A binder at this site on thioredoxin reductase from Clostridiaceae faces a mixed chemical problem. It must satisfy the backbone hydrogen bonds of a strand edge, cover a helix rich in alanine, and accommodate the charged side chains around them. All structures here are predictions, and every effect on binding is inferred from how those modelled interfaces score, not from measurement.

Target sequence: MRGRGISYCATCDADFFTDLDVAVVGGGDSAITEAIYLTKFAESVTVIHRRDALRATKSLQDRAFHNPKIKFIWNSIVEEAVGDEILEGLLIKNKITGETRNLKVDGCFVFVGYEPISQLFQGKVTMDEKGYIVTDEDMRTNISGVFAAGDIRKKSLRQVVTAAADGAIAATTAEHYLESLK

Starting 72-residue minibinder, the first baseline: QLFPEDELRIQIIPDPRPRLGGRPVIRSVIIQISEKIAENEKAYRRARRLLRLLKALVLHQAAEALRAAARQ

Folding the sequences together gives this model.
């Protein structure tokens, strides 16, 4: 039984995140807030931002700049890697110089400022008449391996707590999906 | 093609309207997992670690939001 109390869950999972390096794409308040939080688990956090300055508040910027686990890659975007097994991470392109580099990280969180998610899927994901993604109770869309959580899905209540609950369920369902692929 | 064959993608959509108190919140998450990710043991293991980290991140946000509400 994992974690007998809330205070025990973080301690039980500490070994699971050893030597984890992650990237965060974004430069707003949410991206920087979570980059700082992620340093509690990750060995390093690399913030990748498409401009040369953060949009986050000065207070958040100061905290991030003074955190030794946080590094920054400016004027850059993440590109799709093309069939090369030596690229174990992210392909980063500097928008100013055109130069590319391979950033070795274990994963990436992309914080988008606007969106439309509907453009990303363009008729592949089932949506209701208002454009909300249809899912089941476990956050599964009609596409195997694709999960949607929070305000973007069809649901009766859109609040911080319901979005967080959806996200936790989606992460769990996604993990079970991973296990089913073996 | 939406993503490379052995990749996990996590997109986080924050609240477009900053909230009272200034703390931004995650309002939506999209998770995309290529079915071929299991053919790469390293990618599979990294994906599991990242999904657990995502869960910790969203739960922490909920806890912080509840604590802020309780202080008011």
């Amino acid at each position: 039984m994992r974690g007998r109390g809330i205070s025990y869950c973080a301690t039980c999972d500490a070994d699971f995140f050893t030597d984890l390096d992650v990237a965060v794409v974004g430069g707003g308040d949410s991206a920087i807030t979570e980059a700082i939080y992620l340093t509690k688990f990750a060995e390093s956090v690399t913030v990748i931002h498409r401009r040369d300055a953060l949009r986050a508040t000065k207070s958040l910027q100061d905290r991030a700049f003074h955190n030794p686990k946080i590094k920054f890659i400016w004027n850059s975007i993440v590109e799709e890697a093309v069939g090369d097994e030596i690229l174990e991470g992210l392909l980063i392109k500097n928008k100013i110089t055109g130069e590319t580099r391979n950033l070795k990280v274990d994963g990436c969180f992309v914080f988008v400022g606007y969106e439309p998610i509907s453009q990303l899927f363009q008729g592949k994901v089932t949506m209701d008449e208002k454009g909300y993604i249809v899912t089941d109770e476990d956050m599964r869309t009609n596409i195997s391996g694709v999960f949607a959580a929070g305000d973007i899905r069809k649901k009766s209540l859109r609040q911080v707590v319901t979005a967080a609950a959806d996200g936790a369920i989606a992460a769990t369902t996604a993990e079970h999906y991973l296990e089913s692929l073996k | 093609q939406l993503f490379p064959e052995d990749e996990l993608r996590i997109q986080i959509i924050p609240d477009p309207r900053p909230r009272l108190g200034g703390r931004p919140v995650i309002r939506s998450v999209i998770i995309q997992i290529s079915e071929k990710i299991a053919e790469n043991e390293k990618a599979y293991r990294r994906a599991r670690r990242l999904l657990r980290l995502l869960k910790a991140l969203v739960l922490h946000q909920a806890a912080e939001a509840l604590r802020a509400a309780a202080r008011q």

Problem: What does R27N+I31Y+A38I+Y44M do to the binder?

Solution: It is predicted to destabilize the complex greatly. In the binder's second strand, N27 still hydrogen-bonds to target D151 but lacks arginine's salt bridge. Y31 keeps its backbone pairing with target F147 while extending to G167 and A171, possibly crowding that helix. Binder M44 loses target K182.

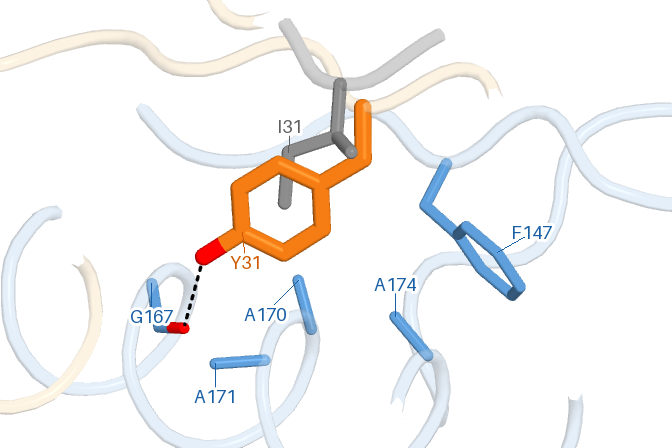
I31Y beside target F147, G167 and A171, with the old side chain gray, the new one orange and the target blue. Dashes in these pictures mark polar contacts in a single prediction; the description keeps to bonds found in a majority of the models.

Problem: How does V29M+I33V+L53I+L59M compare with the baseline?

Solution: The predicted effect is negative. Binder V33, just past the second strand, is too short to retain target A174. In the second helix, I53 keeps target F41 but gives up F17, L38 and F109. Thinner hydrophobic cover plausibly outweighs M29's new contact with target G167.

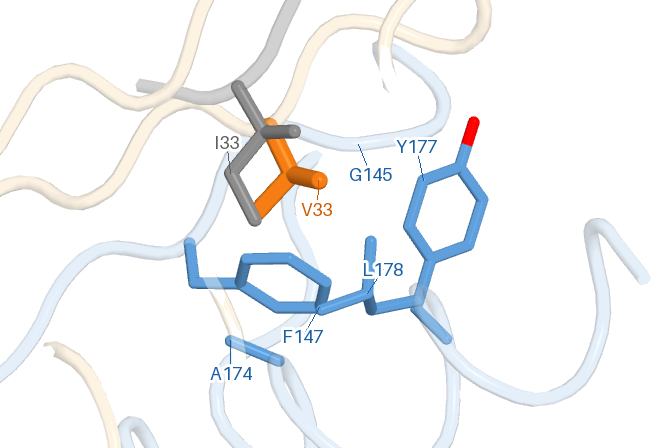
I33V with target A174, Y177 and L178.

Problem: What follows from I30K+I33L+E41Q+L54Y?

Solution: The mutant is predicted to bind far more weakly. Binder K30 brings a charge to a hydrophobic patch, losing target I117 and I152. L33 lets go of target L178, neutral Q41 forfeits the salt bridge to target K182, and Y54 trades target F109 for G167. Any of these could contribute.

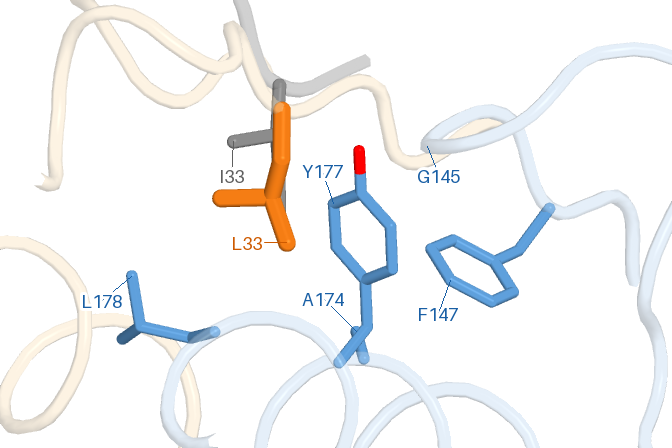
I33L with target A174, Y177 and L178.

Problem: How does the binder fare with L2S+A38F+R46V+R49H?

Solution: These mutations are predicted to diminish binding. R49, in the binder's second helix, hydrogen-bonds to the backbone of target F16, F17 and T18; the shorter histidine merely rests against F16, a likely cost. Binder F38 and V46 keep their predecessors' partners, and position 2 stays unengaged.

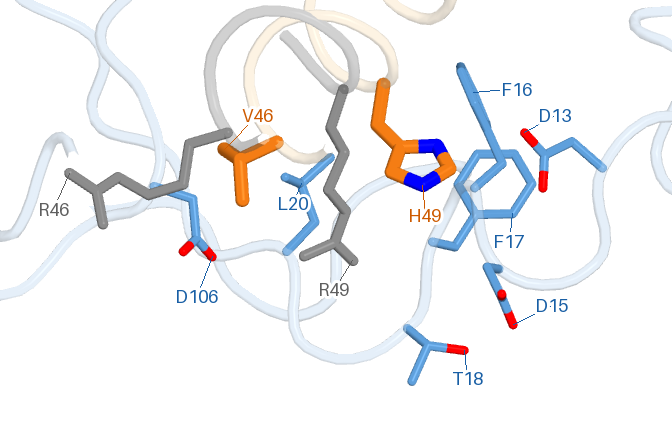
R49H and R46V near target F16, F17, T18 and D106.

Problem: What happens with R9E+I10V+L51F+L59N?

Solution: The mutant is predicted to destabilize the complex, and it sits differently. In the binder's first strand, V10 loses isoleucine's contact with target F109 and its backbone pairing with V110. In the second helix, F51 adds target L178, but polar N59 only grazes A168.

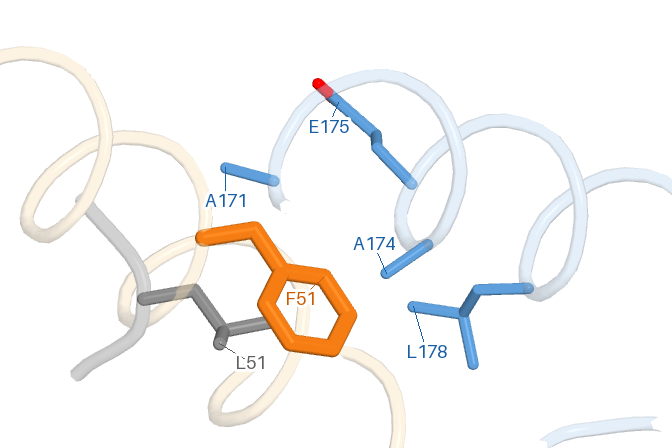
L51F with target A174, E175 and L178.

Problem: And with R19I+E35V+R48M+L51E?

Solution: The predicted effect is strongly negative. Binder M48 cannot form arginine's salt bridges to target E175 and E179, while E51 puts an acid against A174, close to those glutamates. Attraction probably gives way to repulsion. Binder positions 19 and 35 have little contact either way.

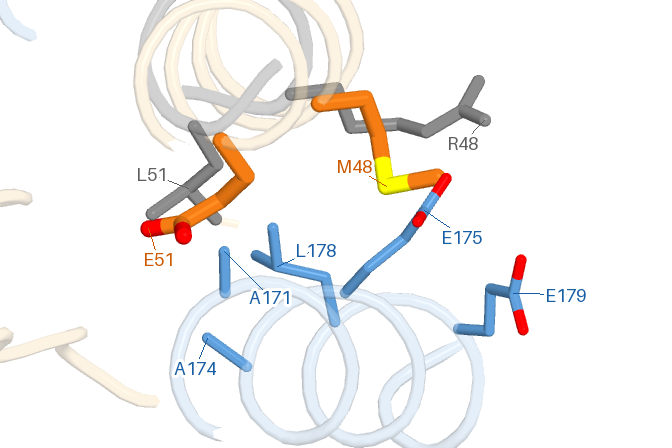
R48M and L51E with target A174, E175 and E179.

Problem: How does I10N+I26K+E41D+L51W affect the complex?

Solution: Binding is predicted to be much weaker, with the binder repositioned. Its N10 loses the strand pairing with target V110, and K26 leaves target E34, although D41 retains the salt bridge to K182. Binder W51 adds target A171 and L178, yet so large a ring may wedge the helices apart.

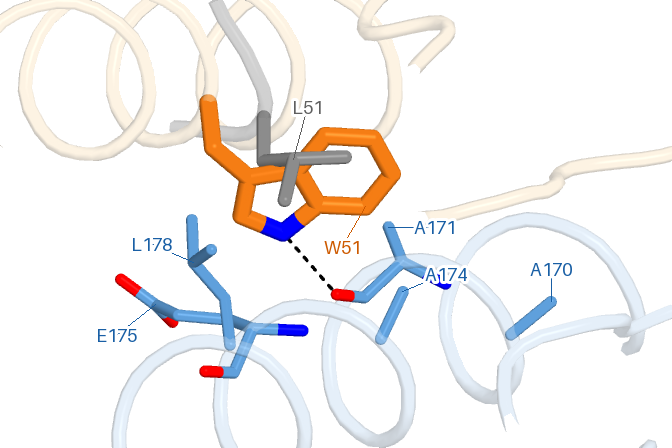
L51W with target A171, A174, E175 and L178.

Problem: What comes of P14L+I30W+H60I+L66V?

Solution: Predicted binding is essentially unchanged, so the baseline stays. Binder W30 keeps target I117 and F121 and exchanges I152 for V125, I133 and V146, suggesting that this patch has room for a ring. Binder L14 moves from target S30 to F111, and I60 from Y37 to F41. Gains and losses may cancel.

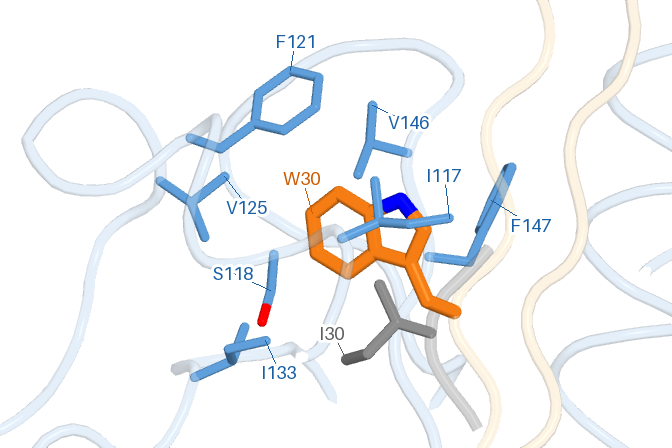
I30W among target I117, F121, V125, I133 and V146.

Problem: What is the effect of I10V+L51Y+A56L+L57A?

Solution: It is predicted to diminish binding sharply. Binder V10 again loses the pairing with target V110. Along the second helix, Y51 swaps target E175 for L178, and little A57 largely withdraws from E34 and L38. L56's firmer contact with target F41 apparently cannot compensate.

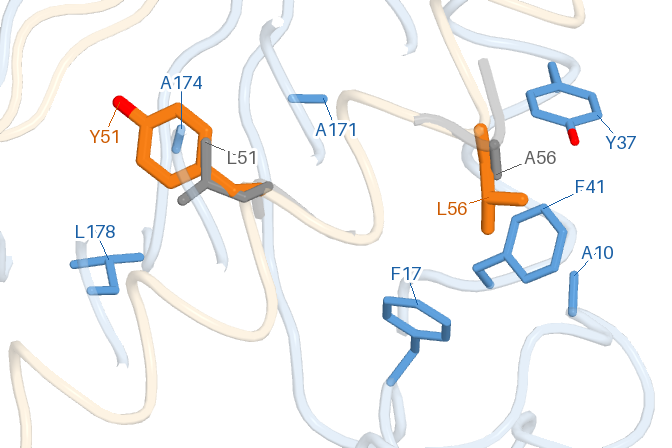
L51Y and A56L with target A174, L178 and F41.

Problem: Where does Q32E+Y44F+L51I+V58M leave the design?

Solution: It is predicted to stabilize the complex and becomes the baseline. Binder I51 adds target A171 to A174 and E175, longer M58 extends to A164, and F44 gains E179. In the second strand, E32 moves from target F121 to V146. Flexible or compact aliphatic side chains seem to suit the target's shallow helical face, though no mutation is tested alone.

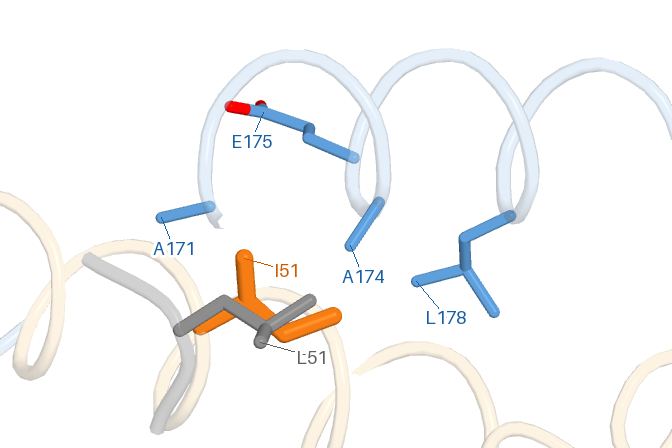
L51I with target A171, A174 and E175.

Problem: How does Q1Y+P14H+V25W+R27Y compare with that baseline?

Solution: The predicted effect is about neutral, and the mutations are not kept. Binder Y27 loses the salt bridge to target D151 and the hydrogen bond to R158, but preserves its backbone pairing. H14 and W25 retain their partners, while Y1 leaves target E80. The salt bridge therefore looks dispensable in this combination.

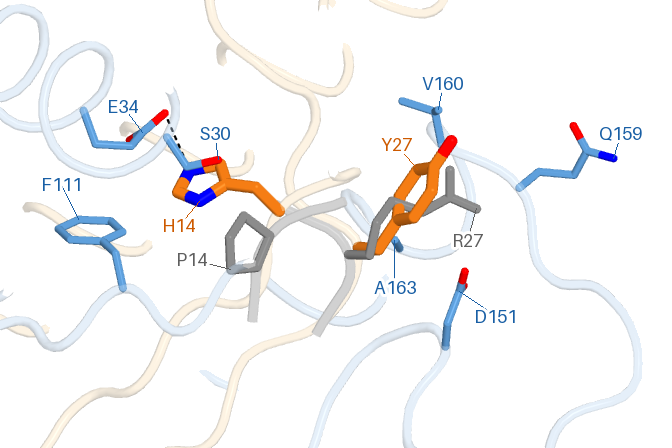
R27Y and P14H with target D151, S30 and F111.

Problem: What does I33M+A38F+R52I+L57F do?

Solution: It is predicted to destabilize the complex severely. Binder M33 adds target F147, and F38 adds Y177 and L178, but more contact need not mean a better fit. In the second helix, I52 surrenders the salt bridge to target E175 and meets C9 and C12. That lost charge pair, or crowding, may be responsible.

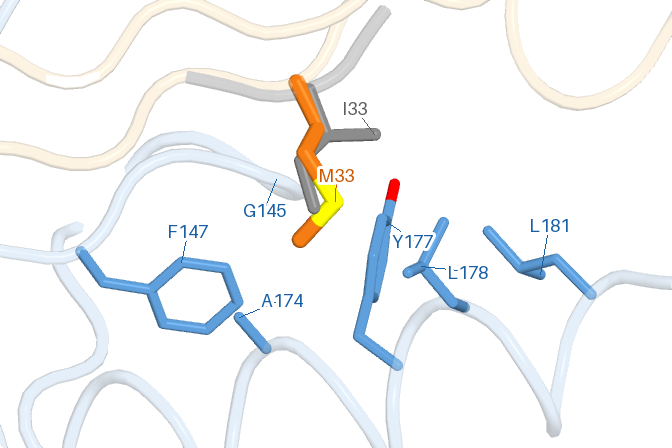
I33M with target F147, A174, Y177 and L178.

Problem: How does the design respond to Q11H+I13F+P18I+K55R?

Solution: The mutant is predicted to bind more tightly and takes over as the baseline. In the second helix, R55 replaces lysine's hydrogen bond to target T172 with a salt bridge to E175, while lying along A168 and A171. First-strand F13 adds target I152. Both are plausible contributors, whereas binder H11 and I18 make little or no contact.

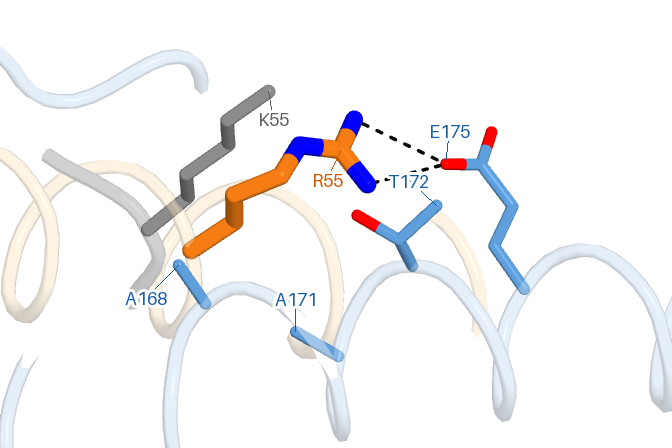
K55R with target A168, A171, T172 and E175.

Problem: What results from V25A+S34P+E35A+L50E?

Solution: The set is predicted to boost binding and is carried forward. Binder A25 still meets target V160, P34 and A35 only brush L181, and E50 has no lasting partner. These contacts do not explain the gain. The binder also settles differently, bringing its I18 onto target V160 and its I30 onto I117.

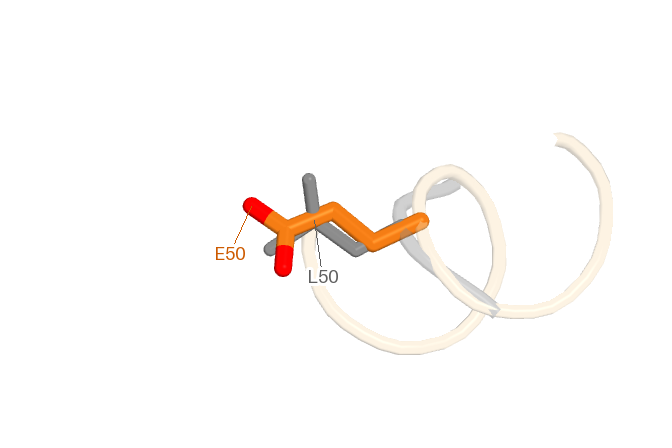
L50E, with the old binder laid onto the new pose and no target residue near enough to draw.

Problem: What about H11L+P16Y+A25L+R27M?

Solution: The predicted effect is heavily negative. Binder M27 keeps its backbone pairing but loses the salt bridge to target D151 and the hydrogen bond to R158. Tyrosine's earlier tolerance there suggests additional causes. Binder L11 picks up target F121, and Y16 finds Y8, E34 and F111, but the binder moves and its second helix loses target V160 and V161.

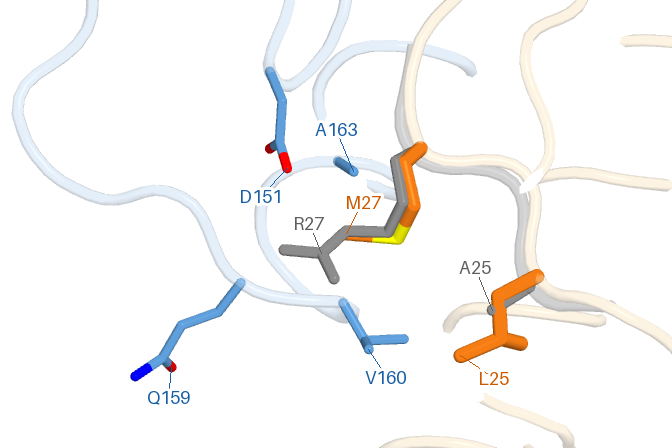
R27M and A25L with target D151, Q159 and V160, the old binder laid onto the new pose.

Problem: How does D15W+I30W+I31V+I33A turn out?

Solution: It is predicted to bind far more weakly, in an altered position. Binder V31 loses target A170 and A174, and A33 loses A174 and Y177, although both keep their backbone bonds. W15 gains target Y114. Since W30 appeared in a neutral mutant earlier, the shrunken side chains at 31 and 33 are likelier causes.

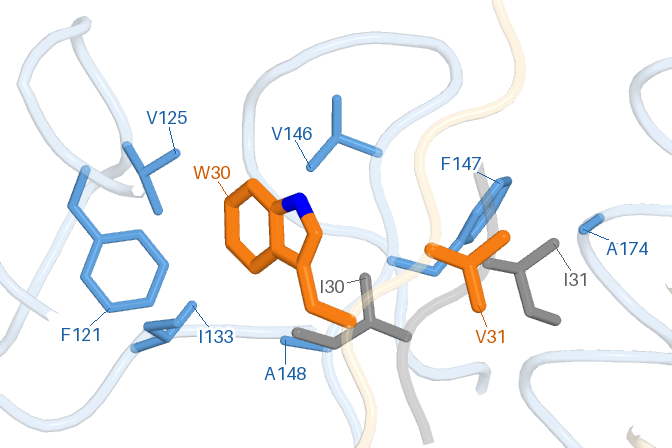
I30W and I31V with target F121, V146, F147 and A174.

The best design combines Q32E+Y44F+L51I+V58M, Q11H+I13F+P18I+K55R and V25A+S34P+E35A+L50E. Its interface is modelled with confidence, and it is predicted to bind far more tightly than the starting design.

Final sequence: QLFPEDELRIHIFPDPRIRLGGRPAIRSVIIEIPAKIAENEKAFRRARREIRLLRALMLHQAAEALRAAARQ

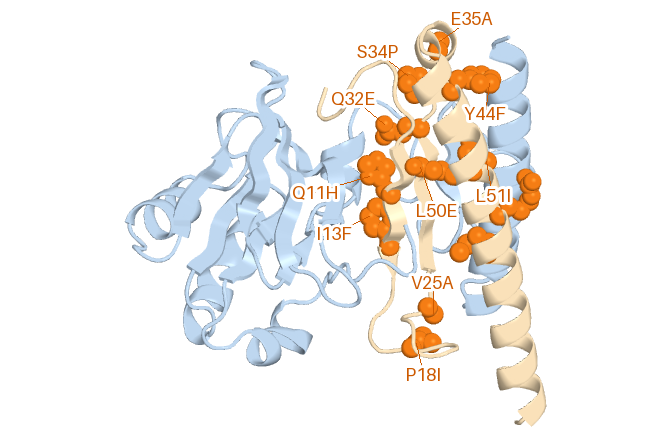
The final complex, target pale blue and binder pale orange, with side chains that differ from the start as orange spheres.

Against this target, the predictions favor a strand whose binder positions 27, 29, 31 and 33 pair with the backbone of target D151, A149, F147 and G145. They favor isoleucine at binder 31 and 33 and a hydrophobic residue at 30, facing target F121. Arginine suits position 27, though tyrosine appears tolerable.

In the binder's second helix, they favor I51 and M58 over the target's alanine-rich face, F44 against target L178, arginines at 48, 52 and 55 facing target E175 and E179, and an acid at 41 for target K182. They disfavor shrinking 31 or 33, charging 30, placing an aromatic or acid at 51, and removing those helical salt bridges. Because mutations always come in groups, each preference remains an inference.